The target is the UspA domain-containing protein from Boothiomyces macroporosus, and the binder is a 74-residue minibinder.

Target sequence: MPSYEELVIGADENFTGKRTILLPVDISETAYKAVVWATKHVINPETDNVVLVHCREVLYPLINLLVGNSEYRNGMKAASKEDIAKFEAESKQLSHAVLARCSSALTKLGIHVKGVSIVGDARQTLIEYIQNHKPDLVVMASQGKSALRAAYIGSVSTYLIHHSTSAVAIIPRELLE

Starting binder sequence: MKKGDLFLAQASEENLEATLEYYIKRNFGGKKLSDFKEVEPKEGMVKRYQKGNYIVDVFKNEDKYLIAFRVKEN

The predicted pose of the binder on its target:
Amino acid sequence: MPSYEELVIGADENFTGKRTILLPVDISETAYKAVVWATKHVINPETDNVVLVHCREVLYPLINLLVGNSEYRNGMKAASKEDIAKFEAESKQLSHAVLARCSSALTKLGIHVKGVSIVGDARQTLIEYIQNHKPDLVVMASQGKSALRAAYIGSVSTYLIHHSTSAVAIIPRELLE
Amino acid sequence: MKKGDLFLAQASEENLEATLEYYIKRNFGGKKLSDFKEVEPKEGMVKRYQKGNYIVDVFKNEDKYLIAFRVKEN
């Protein structure tokens, strides 16, 4: 199945004459705080359009982890089309909630924003989006599990640093705490 | 969620905790992850959280997590 982009918030608009800033987001509080940080330090409402992107994945390949598990035996082996559709609907609802919350932080300041939900692995999907849409700047938190003793930069941020064809600005988590 | 219900979600390492909090709140009547006791996981799961009949099981494959939310049948 090809990647499926869905415009969830905002409207397609001509961004001619304006800089496009891409903000990859997820359900984490850190992602939300990075959006807020960007409104204060990066985004100019007069010259900038913002695209929020949330990547969501389809569960189907992982459902096999439950095959043969004694506590999930009948439920997982008998998973219906309705159960799969419910998962997809809830995944979309989470994606919608992420985009709505993040876009609210932008629209209340008069910043033009659209929110896009995309099915796919966040790393590959974001790189493809950047290659196809060519935003002027990507801004995101460093993301990571731990502040000082583990990786400071999460797997998505690391992947973008190595593969992005647009400039990427990484906000250290310490600035968002 | 009702007795016997099962709900599935997927997460990455970076957003696992936030995903747990979101769905626990939605599926279990506004509860928080901190309301659950972490108990010994079984049969290939990497974590199990429990509060009464509410169970949250976490499975891992490579860099992805499958999360199962359920209410035990009595």

Every structure and every outcome below is a prediction model's view of the interface, computed and never measured at the bench.

## Trial 1: Tyr22Leu, Tyr23Thr and Asp57Lys

Three replacements were made together in the starting design. Tyr22 and Tyr23 sat side by side on the binder's first helix. Tyr22 packed against the target's Ile27 and Leu94; Tyr23 packed against Leu94 and hydrogen-bonded to the backbone of the target's Glu90. Asp57, on the third strand, packed on and hydrogen-bonded to the target's Tyr72, though its negative charge lay close to that of the target's Glu71.

The triple variant was predicted to be a much weaker binder than the best design so far, so the starting design stayed in place. The model could not settle on a placement for the altered binder, so there were no new contacts to read. Two aromatic side chains had gone from one patch, which may have cost a good deal, but the trial cannot separate that from the charge reversal at position 57.

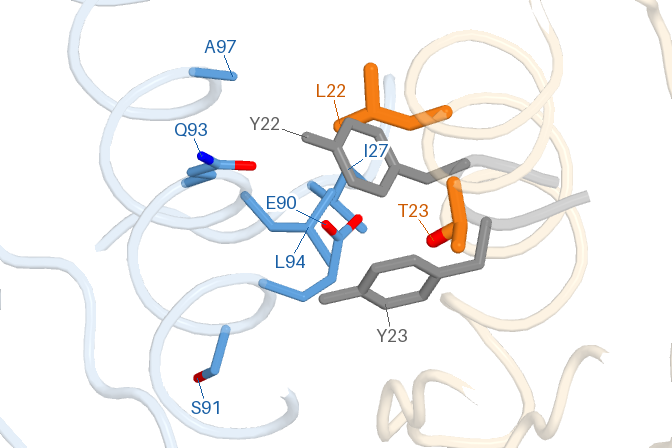
Close-up of Tyr22Leu and Tyr23Thr, with the old side chains in gray, the new ones in orange and target residues, including Ile27, Glu90 and Leu94, in blue. In every panel, a dashed line is a polar contact in that particular model; only those that persist from model to model count as bonds in the text.

## Trial 2: Asn27Lys, Lys47Glu and Asn61Lys

The next three replacements were spread across the binder. Asn27, on the first helix, and Lys47, on the second strand, had no steady contact with the target. Asn61, on the third strand, packed against the target's Leu62 and Leu65.

Change: all three together. Predicted effect on the binder's hold on the target: tighter. The triple variant became the best design so far.

Lys27 now packed on the target's Glu90 and formed a salt bridge with it. Glu47 still touched nothing steadily, and Lys61 kept the packing that Asn61 had. The new pairing of opposite charges at Glu90 is the likeliest contributor, but the three were never tested apart.

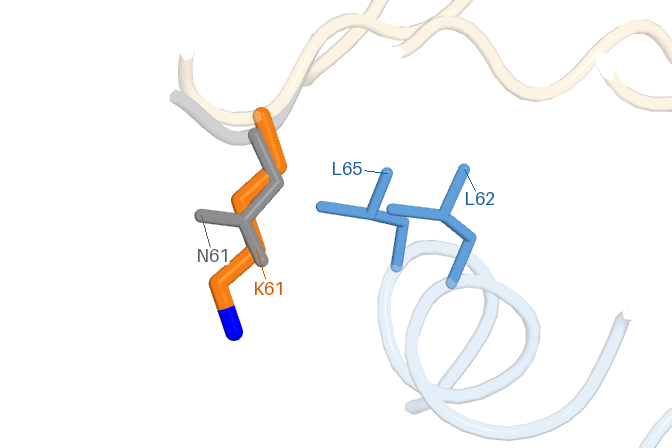
Close-up of Asn61Lys beside the target's Leu62 and Leu65.

## Trial 3: Asp5Glu

Asp5 lay on the first strand and made no steady contact with the target. Glutamate carries the same negative charge on a slightly longer side chain.

Introduce Asp5Glu and what came out was a predicted improvement in binding. The variant was carried forward as the best design so far.

Glu5 did not touch the target either. Nearby, the binder's Leu8 gained packing on the target's Phe87 and lost it on Ile63, while Gln10 lost its packing on Phe87. These small shifts do not explain the gain, which is best left as an open question.

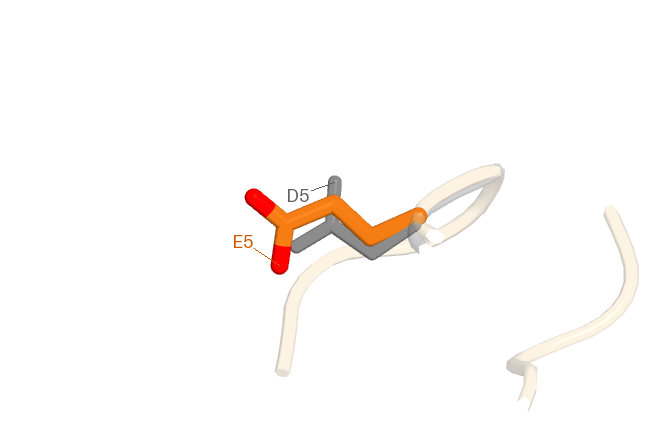
Close-up of Asp5Glu, with no target residue close enough to be drawn.

## Trial 4: Leu8Val

Leu8, on the first strand, pointed into a greasy part of the target and packed against Leu59, Leu66 and Phe87. Valine is also nonpolar, but smaller.

For the Leu8Val variant, the interface with the target was predicted to bind no differently. The best design so far was unchanged.

Val8 kept all three contacts and added Ile63. The binder's own Leu66 also reached the target's Ile63, while Gln10 lost its packing on Glu57. One nonpolar side chain had replaced another in a nonpolar pocket, which probably explains why so little changed.

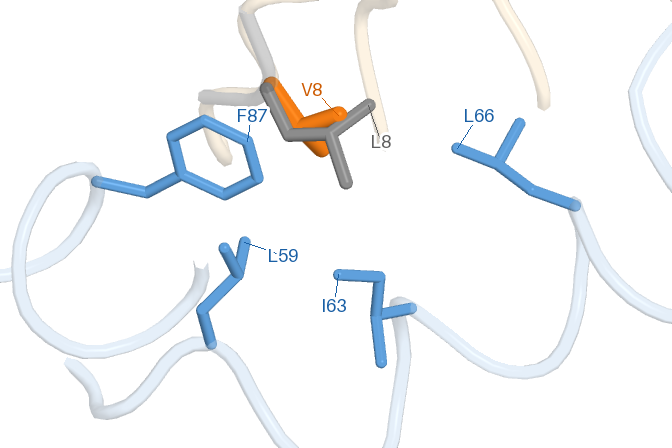
Close-up of Leu8Val among the target's Leu59, Ile63, Leu66 and Phe87.

## Trial 5: Glu13Met

Glu13 sat in a loop and only grazed the target's Lys145. The replacement removed a negative charge that lay near a positive one.

The read on Glu13Met: probably no real difference in affinity, as far as the model could tell. The best design so far was kept.

Met13 had no steady contact with the target. The original contact was so slight that losing it, charge and all, seems to have mattered little.

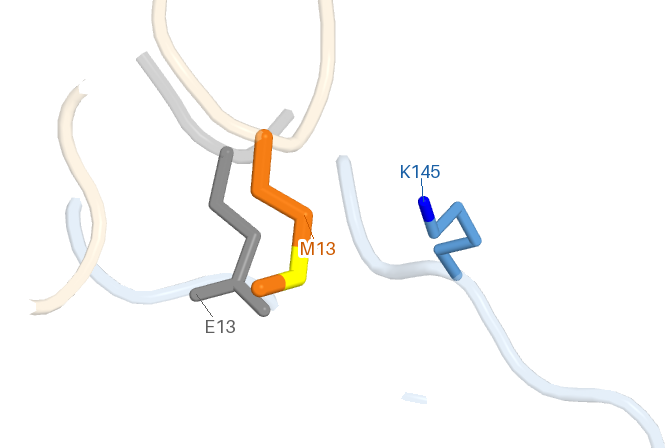
Close-up of Glu13Met near the target's Lys145.

## Trial 6: Tyr22Phe

This trial returned to Tyr22, on the first helix, which packed against the target's Ile27 and Leu94. Phenylalanine keeps the aromatic ring and drops only the hydroxyl group.

The Tyr22Phe variant was predicted to be a far weaker binder than the best design so far, and it was not carried forward.

Phe22 still packed on Ile27 and Leu94. Around it, Tyr23 gained packing on the target's Glu90, and Arg26 lost its hydrogen bond to Gln93. The direct contacts of residue 22 do not explain so large a drop. The missing polar hydroxyl is the obvious suspect, though no hydrogen bond from it to the target was seen.

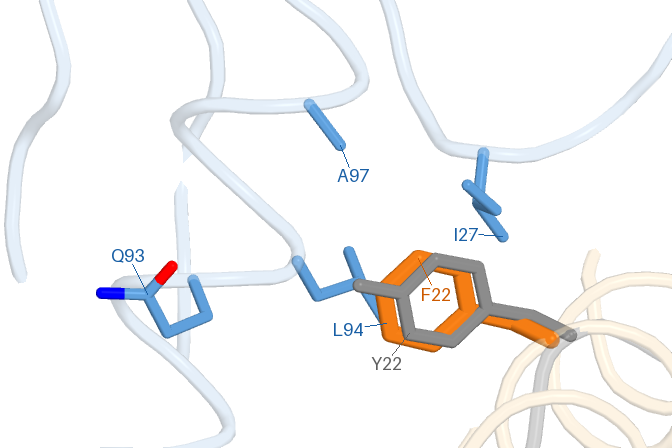
Close-up of Tyr22Phe with the target's Ile27, Gln93, Leu94 and Ala97.

## Trial 7: Arg26Ile

Arg26, one turn further along the same helix, formed a salt bridge with the target's Glu90 and a hydrogen bond with Gln93. Isoleucine has neither charge nor polar groups.

Change: Arg26Ile. Predicted effect on the binder's hold on the target: looser. The best design so far stayed as it was.

Ile26 made no steady contact with the target. Elsewhere, Phe7 lost its packing on Phe87, and Glu43 lost its packing on Asn69. The likely reason is simple: an uncharged side chain cannot answer the negative charge of Glu90.

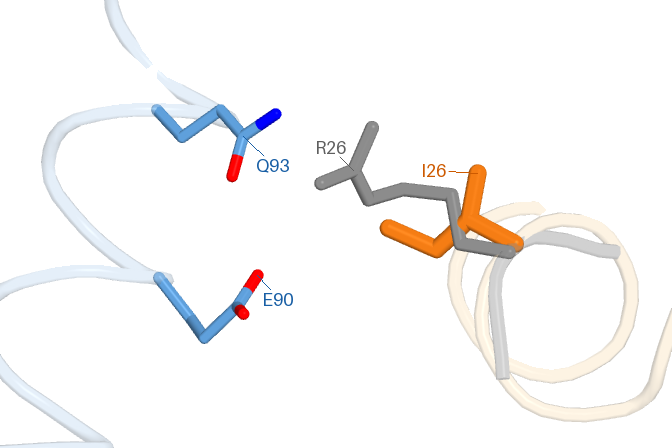
Close-up of Arg26Ile with the target's Glu90 and Gln93.

## Trial 8: Phe7Trp, Glu43Phe and Leu66Phe

Three replacements, all to aromatic residues, went in together. Phe7, on the first strand, packed on the target's Phe87 and Glu90. Glu43, in a loop, used its backbone to hydrogen-bond to Asn69, packed on that residue, and used its side chain to hydrogen-bond to Ser70. The binder's Leu66, on the fourth strand, packed on the target's Leu62, Leu65 and Leu66.

Introduce all three and what came out was a large predicted decline in binding. The best design so far was retained.

Trp7 kept its contacts and added Lys86. Phe43 held only the backbone hydrogen bond to Asn69, and Phe66 no longer packed on the target's Leu66. Losing the polar side chain beside Ser70 may have hurt, but the blame cannot be divided among the three.

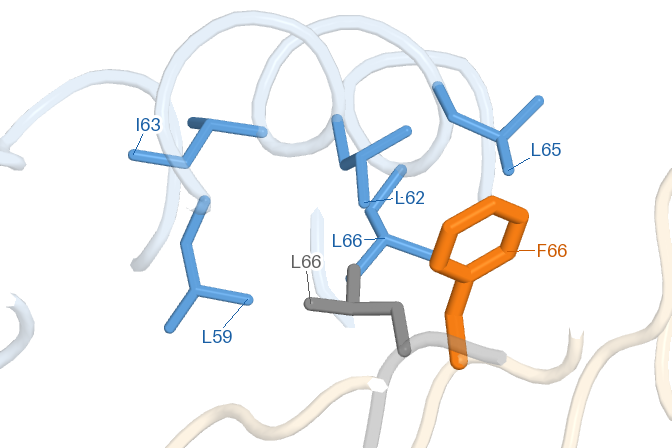
Close-up of Leu66Phe among the target's Leu59, Leu62, Ile63, Leu65 and Leu66.

## Trial 9: Glu14Arg

Glu14, in a loop, packed on the target's Gly154 and hydrogen-bonded to Ser155, both to its side chain and to its backbone. Arginine is longer and reverses the charge.

For the Glu14Arg variant, the interface with the target was predicted to bind worse, and the best design so far did not change.

Arg14 turned to other partners: it packed on Asp26 and Gln143 and hydrogen-bonded to the backbone of Ala141. Tyr22 also lost its packing on Ile27. The new contacts apparently did not make up for the lost hydrogen bonds to Ser155.

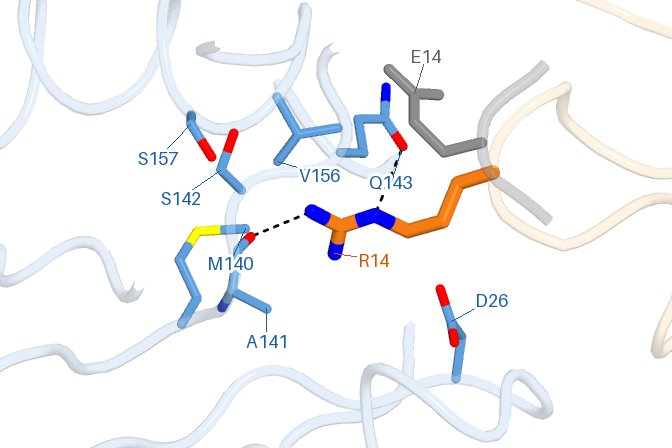
Close-up of Glu14Arg with the target's Asp26, Ala141 and Gln143 among the residues drawn.

## Trial 10: Lys27Arg, Asp63Glu and Arg70Ser

Lys27, on the first helix, packed on and formed a salt bridge with the target's Glu90. Asp63, in a loop, formed a salt bridge with Arg123. Arg70, on the fourth strand, formed a salt bridge with Glu71 and both packed on and hydrogen-bonded to Tyr72. The first two replacements kept the charge; the third removed it.

The read on this trio: probably a loss in affinity, and by the model's estimate a large one. The best design so far held its place.

Arg27 and Glu63 kept their salt bridges, but Ser70 had no steady contact with the target. The short, uncharged serine is therefore the leading suspect, though the three were not tested singly.

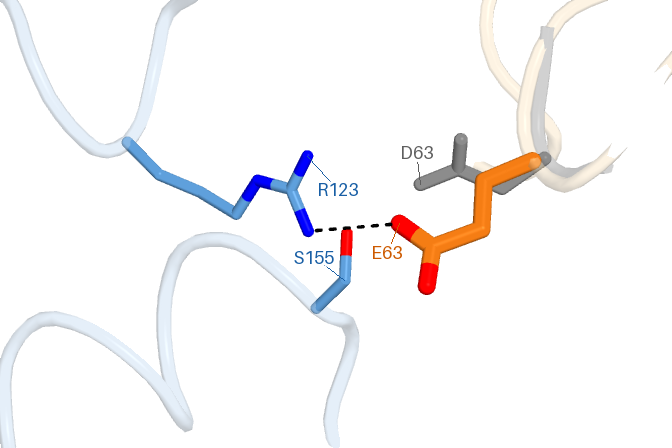
Close-up of Asp63Glu with the target's Arg123 and Ser155.

## Trial 11: Ala18Gly

Ala18, on the first helix, packed its small side chain against the target's Ile27 and Ser28. Glycine has no side chain beyond a hydrogen atom.

The Ala18Gly variant was predicted to be a far weaker binder than the best design so far, which carried on unaltered.

Gly18 merely grazed Ile27. There were shifts further away too: Phe7 traded packing on Phe87 for Lys86, and Leu8 traded Leu59 for Ile63. The lost methyl group is a plausible part of the reason, though a drop this large is more than one small contact readily explains.

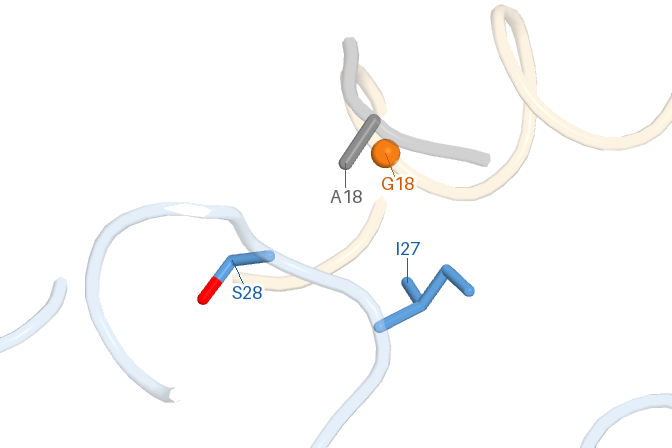
Close-up of Ala18Gly with the target's Ile27 and Ser28.

## Trial 12: Gln10Pro

Gln10, on the first strand, hydrogen-bonded to the target's Glu57 and packed on Glu57 and Leu62. Proline is nonpolar, so its side chain cannot form such a hydrogen bond.

Change: Gln10Pro. Predicted effect on the binder's hold on the target: tighter. This variant became the best design so far.

Pro10 still packed on Glu57 but had lost the hydrogen bond and the contact with Leu62, and Leu8 no longer packed on Leu59. On contacts alone this looks like a step back, so they do not explain the gain.

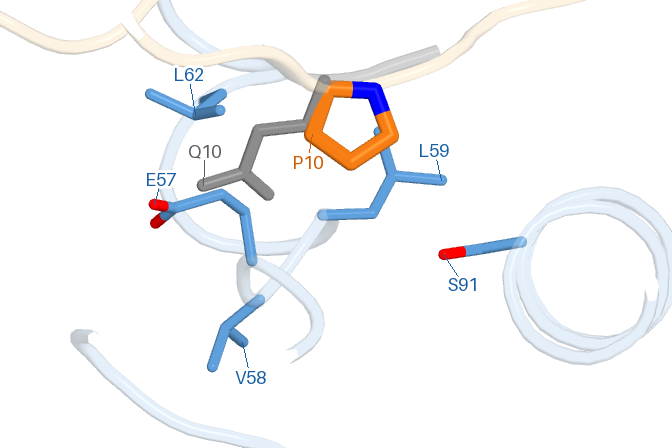
Close-up of Gln10Pro with target residues including Glu57, Leu59 and Leu62.

## Trial 13: Lys42Ser

Lys42, in a loop, lightly brushed the target's Asn69 and Glu71. Serine is shorter and uncharged, but still polar.

Introduce Lys42Ser and what came out was no predicted shift in binding. The best design so far remained.

Ser42 formed hydrogen bonds with both Asn69 and Glu71. These may simply have offset the loss of a positive charge near Glu71.

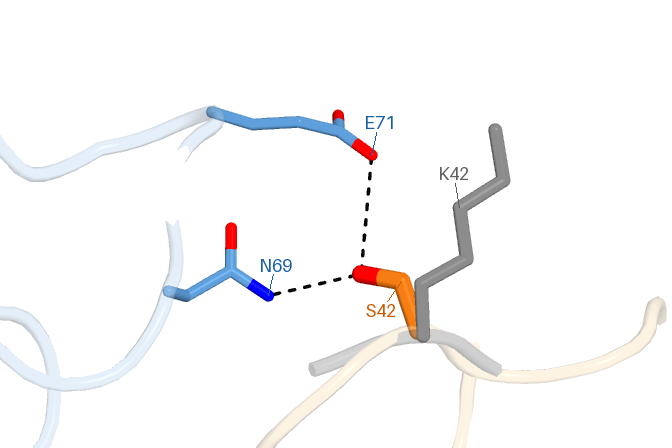
Close-up of Lys42Ser with the target's Asn69 and Glu71.

## Trial 14: Tyr22Phe

The replacement from Trial 6 was made again, this time in a design that also carried Pro10. Tyr22 still packed on the target's Ile27 and Leu94.

For the Tyr22Phe variant, the interface with the target was predicted to bind worse, and the best design so far was kept.

Phe22 held both contacts and even added Ala97. As before, extra greasy packing did not rescue the variant, which again points to the lost hydroxyl without showing what it does.

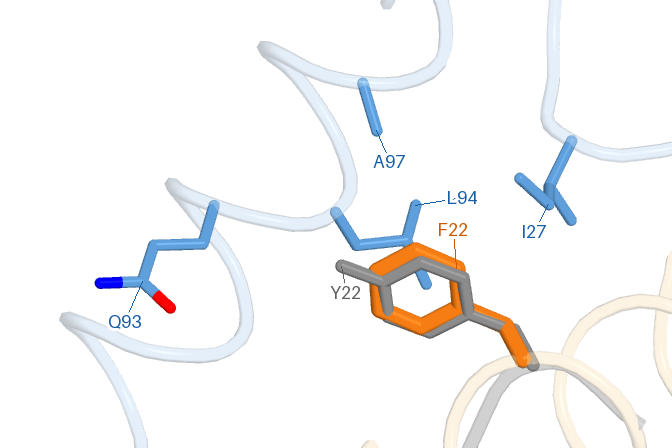
Close-up of Tyr22Phe in the Pro10 design, with the target's Ile27, Gln93, Leu94 and Ala97.

## Trial 15: Lys64Tyr

Lys64, on the fourth strand, packed on the target's Glu57 and Leu62 and formed salt bridges with Glu57 and Asp121. It also sat near the like charge of Arg123.

The read on Lys64Tyr: probably a loss in affinity, according to the model. The best design so far was not replaced.

Tyr64 kept the packing on Glu57 and Leu62 and hydrogen-bonded to Asp121. Relief from Arg123 and a new hydrogen bond evidently did not repay the loss of two salt bridges, the likeliest reason for the drop.

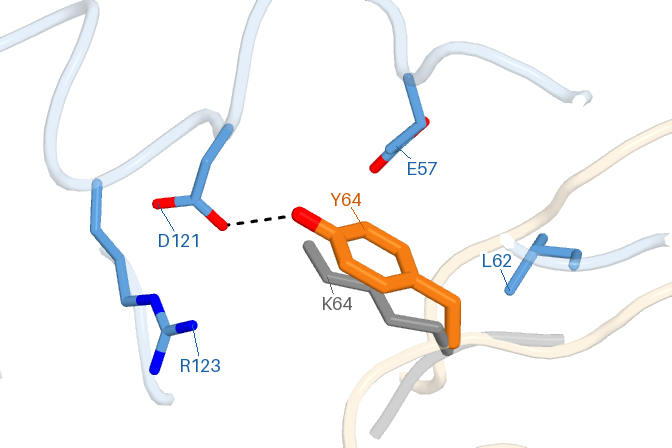
Close-up of Lys64Tyr with the target's Glu57, Leu62, Asp121 and Arg123.

## Trial 16: Leu6Lys, Glu43Tyr and Leu66Ile

Leu6, on the first strand, packed on the target's Tyr72. Glu43 held Asn69 and Ser70 as described in Trial 8, and the binder's Leu66 packed on the target's Leu62, Leu65 and Leu66.

The triple variant was predicted to be a weaker binder than the best design so far, and none of its replacements was carried forward.

Lys6 left Tyr72, formed a salt bridge with Asp83 and hydrogen-bonded to the backbone of Ala78. Tyr43 kept Asn69 but lost Ser70. Ile66 kept its contacts and added Leu59. The losses at Tyr72 and Ser70 may have outweighed the gains, but the trial does not isolate either one.

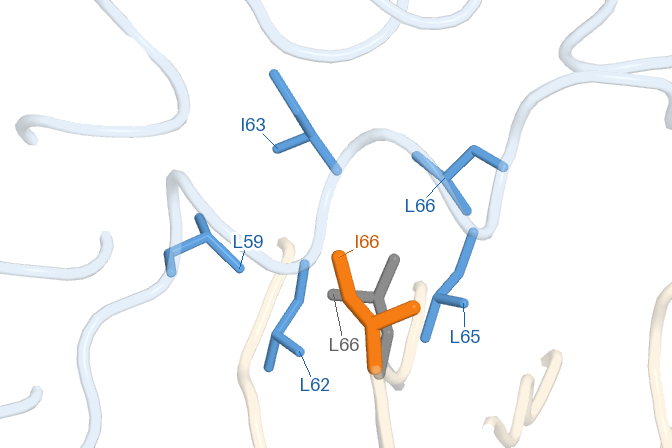
Close-up of Leu66Ile among the target's Leu59, Leu62, Ile63, Leu65 and Leu66.

## Trial 17: Lys42His

Lys42 was replaced once more, again from a position where it only brushed the target's Asn69 and Glu71.

Change: Lys42His. Predicted effect on the binder's hold on the target: neither tighter nor looser. The best design so far stood.

His42 hydrogen-bonded to Asn69 through its backbone and to Glu71, while Glu14 lost its packing on Gln143. As with serine, new polar contacts at this loop position brought no predicted benefit.

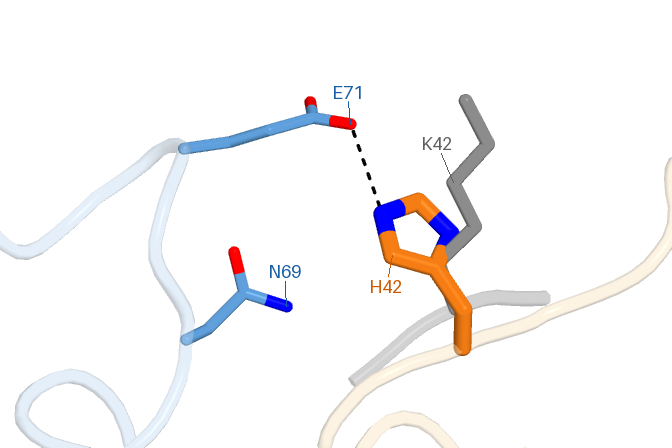
Close-up of Lys42His with the target's Asn69 and Glu71.

## The best design overall

The best design overall was the one from Trial 12. It carried Asp5Glu, Gln10Pro, Asn27Lys, Lys47Glu and Asn61Lys, and was predicted to bind far better than the starting design.

Final binder sequence: MKKGELFLAPASEENLEATLEYYIKRKFGGKKLSDFKEVEPKEGMVERYQKGNYIVDVFKKEDKYLIAFRVKEN

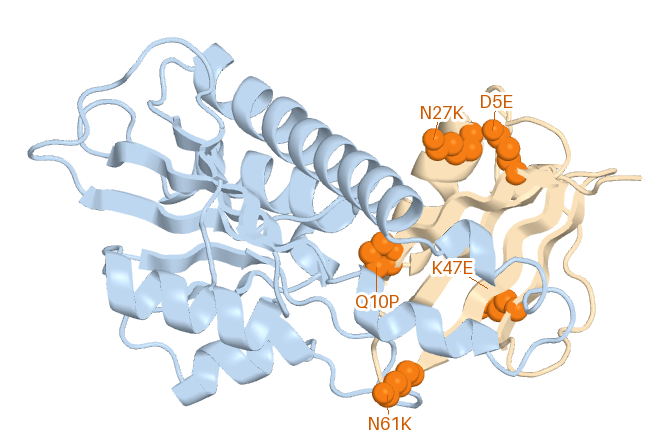
The whole final complex, with the target in pale blue, the binder in pale orange and the side chains that differ from the start as orange spheres.

## What this target wants from a binder

The predictions favor positive side chains opposite the target's acidic residues. Arg26 facing Glu90 and Lys64 facing Glu57 and Asp121 each lost ground when replaced alone by an uncharged residue. Lys27 at Glu90 and Arg70 at Glu71 fit the same pattern, with less certainty because they changed in company.

On the first helix, they favor tyrosine at 22, since phenylalanine fell short twice, and alanine rather than glycine at 18. In the loop before it, they favor glutamate at 14, where it reaches Ser155; arginine did worse.

A nonpolar residue suits position 8, where leucine and valine fared alike against the target's greasy patch. Leu6, Glu43 and Leu66 look worth keeping, but they were only ever changed in groups. Positions 13 and 42 tolerated change. Proline at 10 and glutamate at 5 were favored for reasons the contacts do not show.

What to avoid, on these predictions, is giving up a salt bridge for a neutral side chain, trimming the helix where it meets Ile27 and Ser28, or assuming that more contacts mean tighter binding.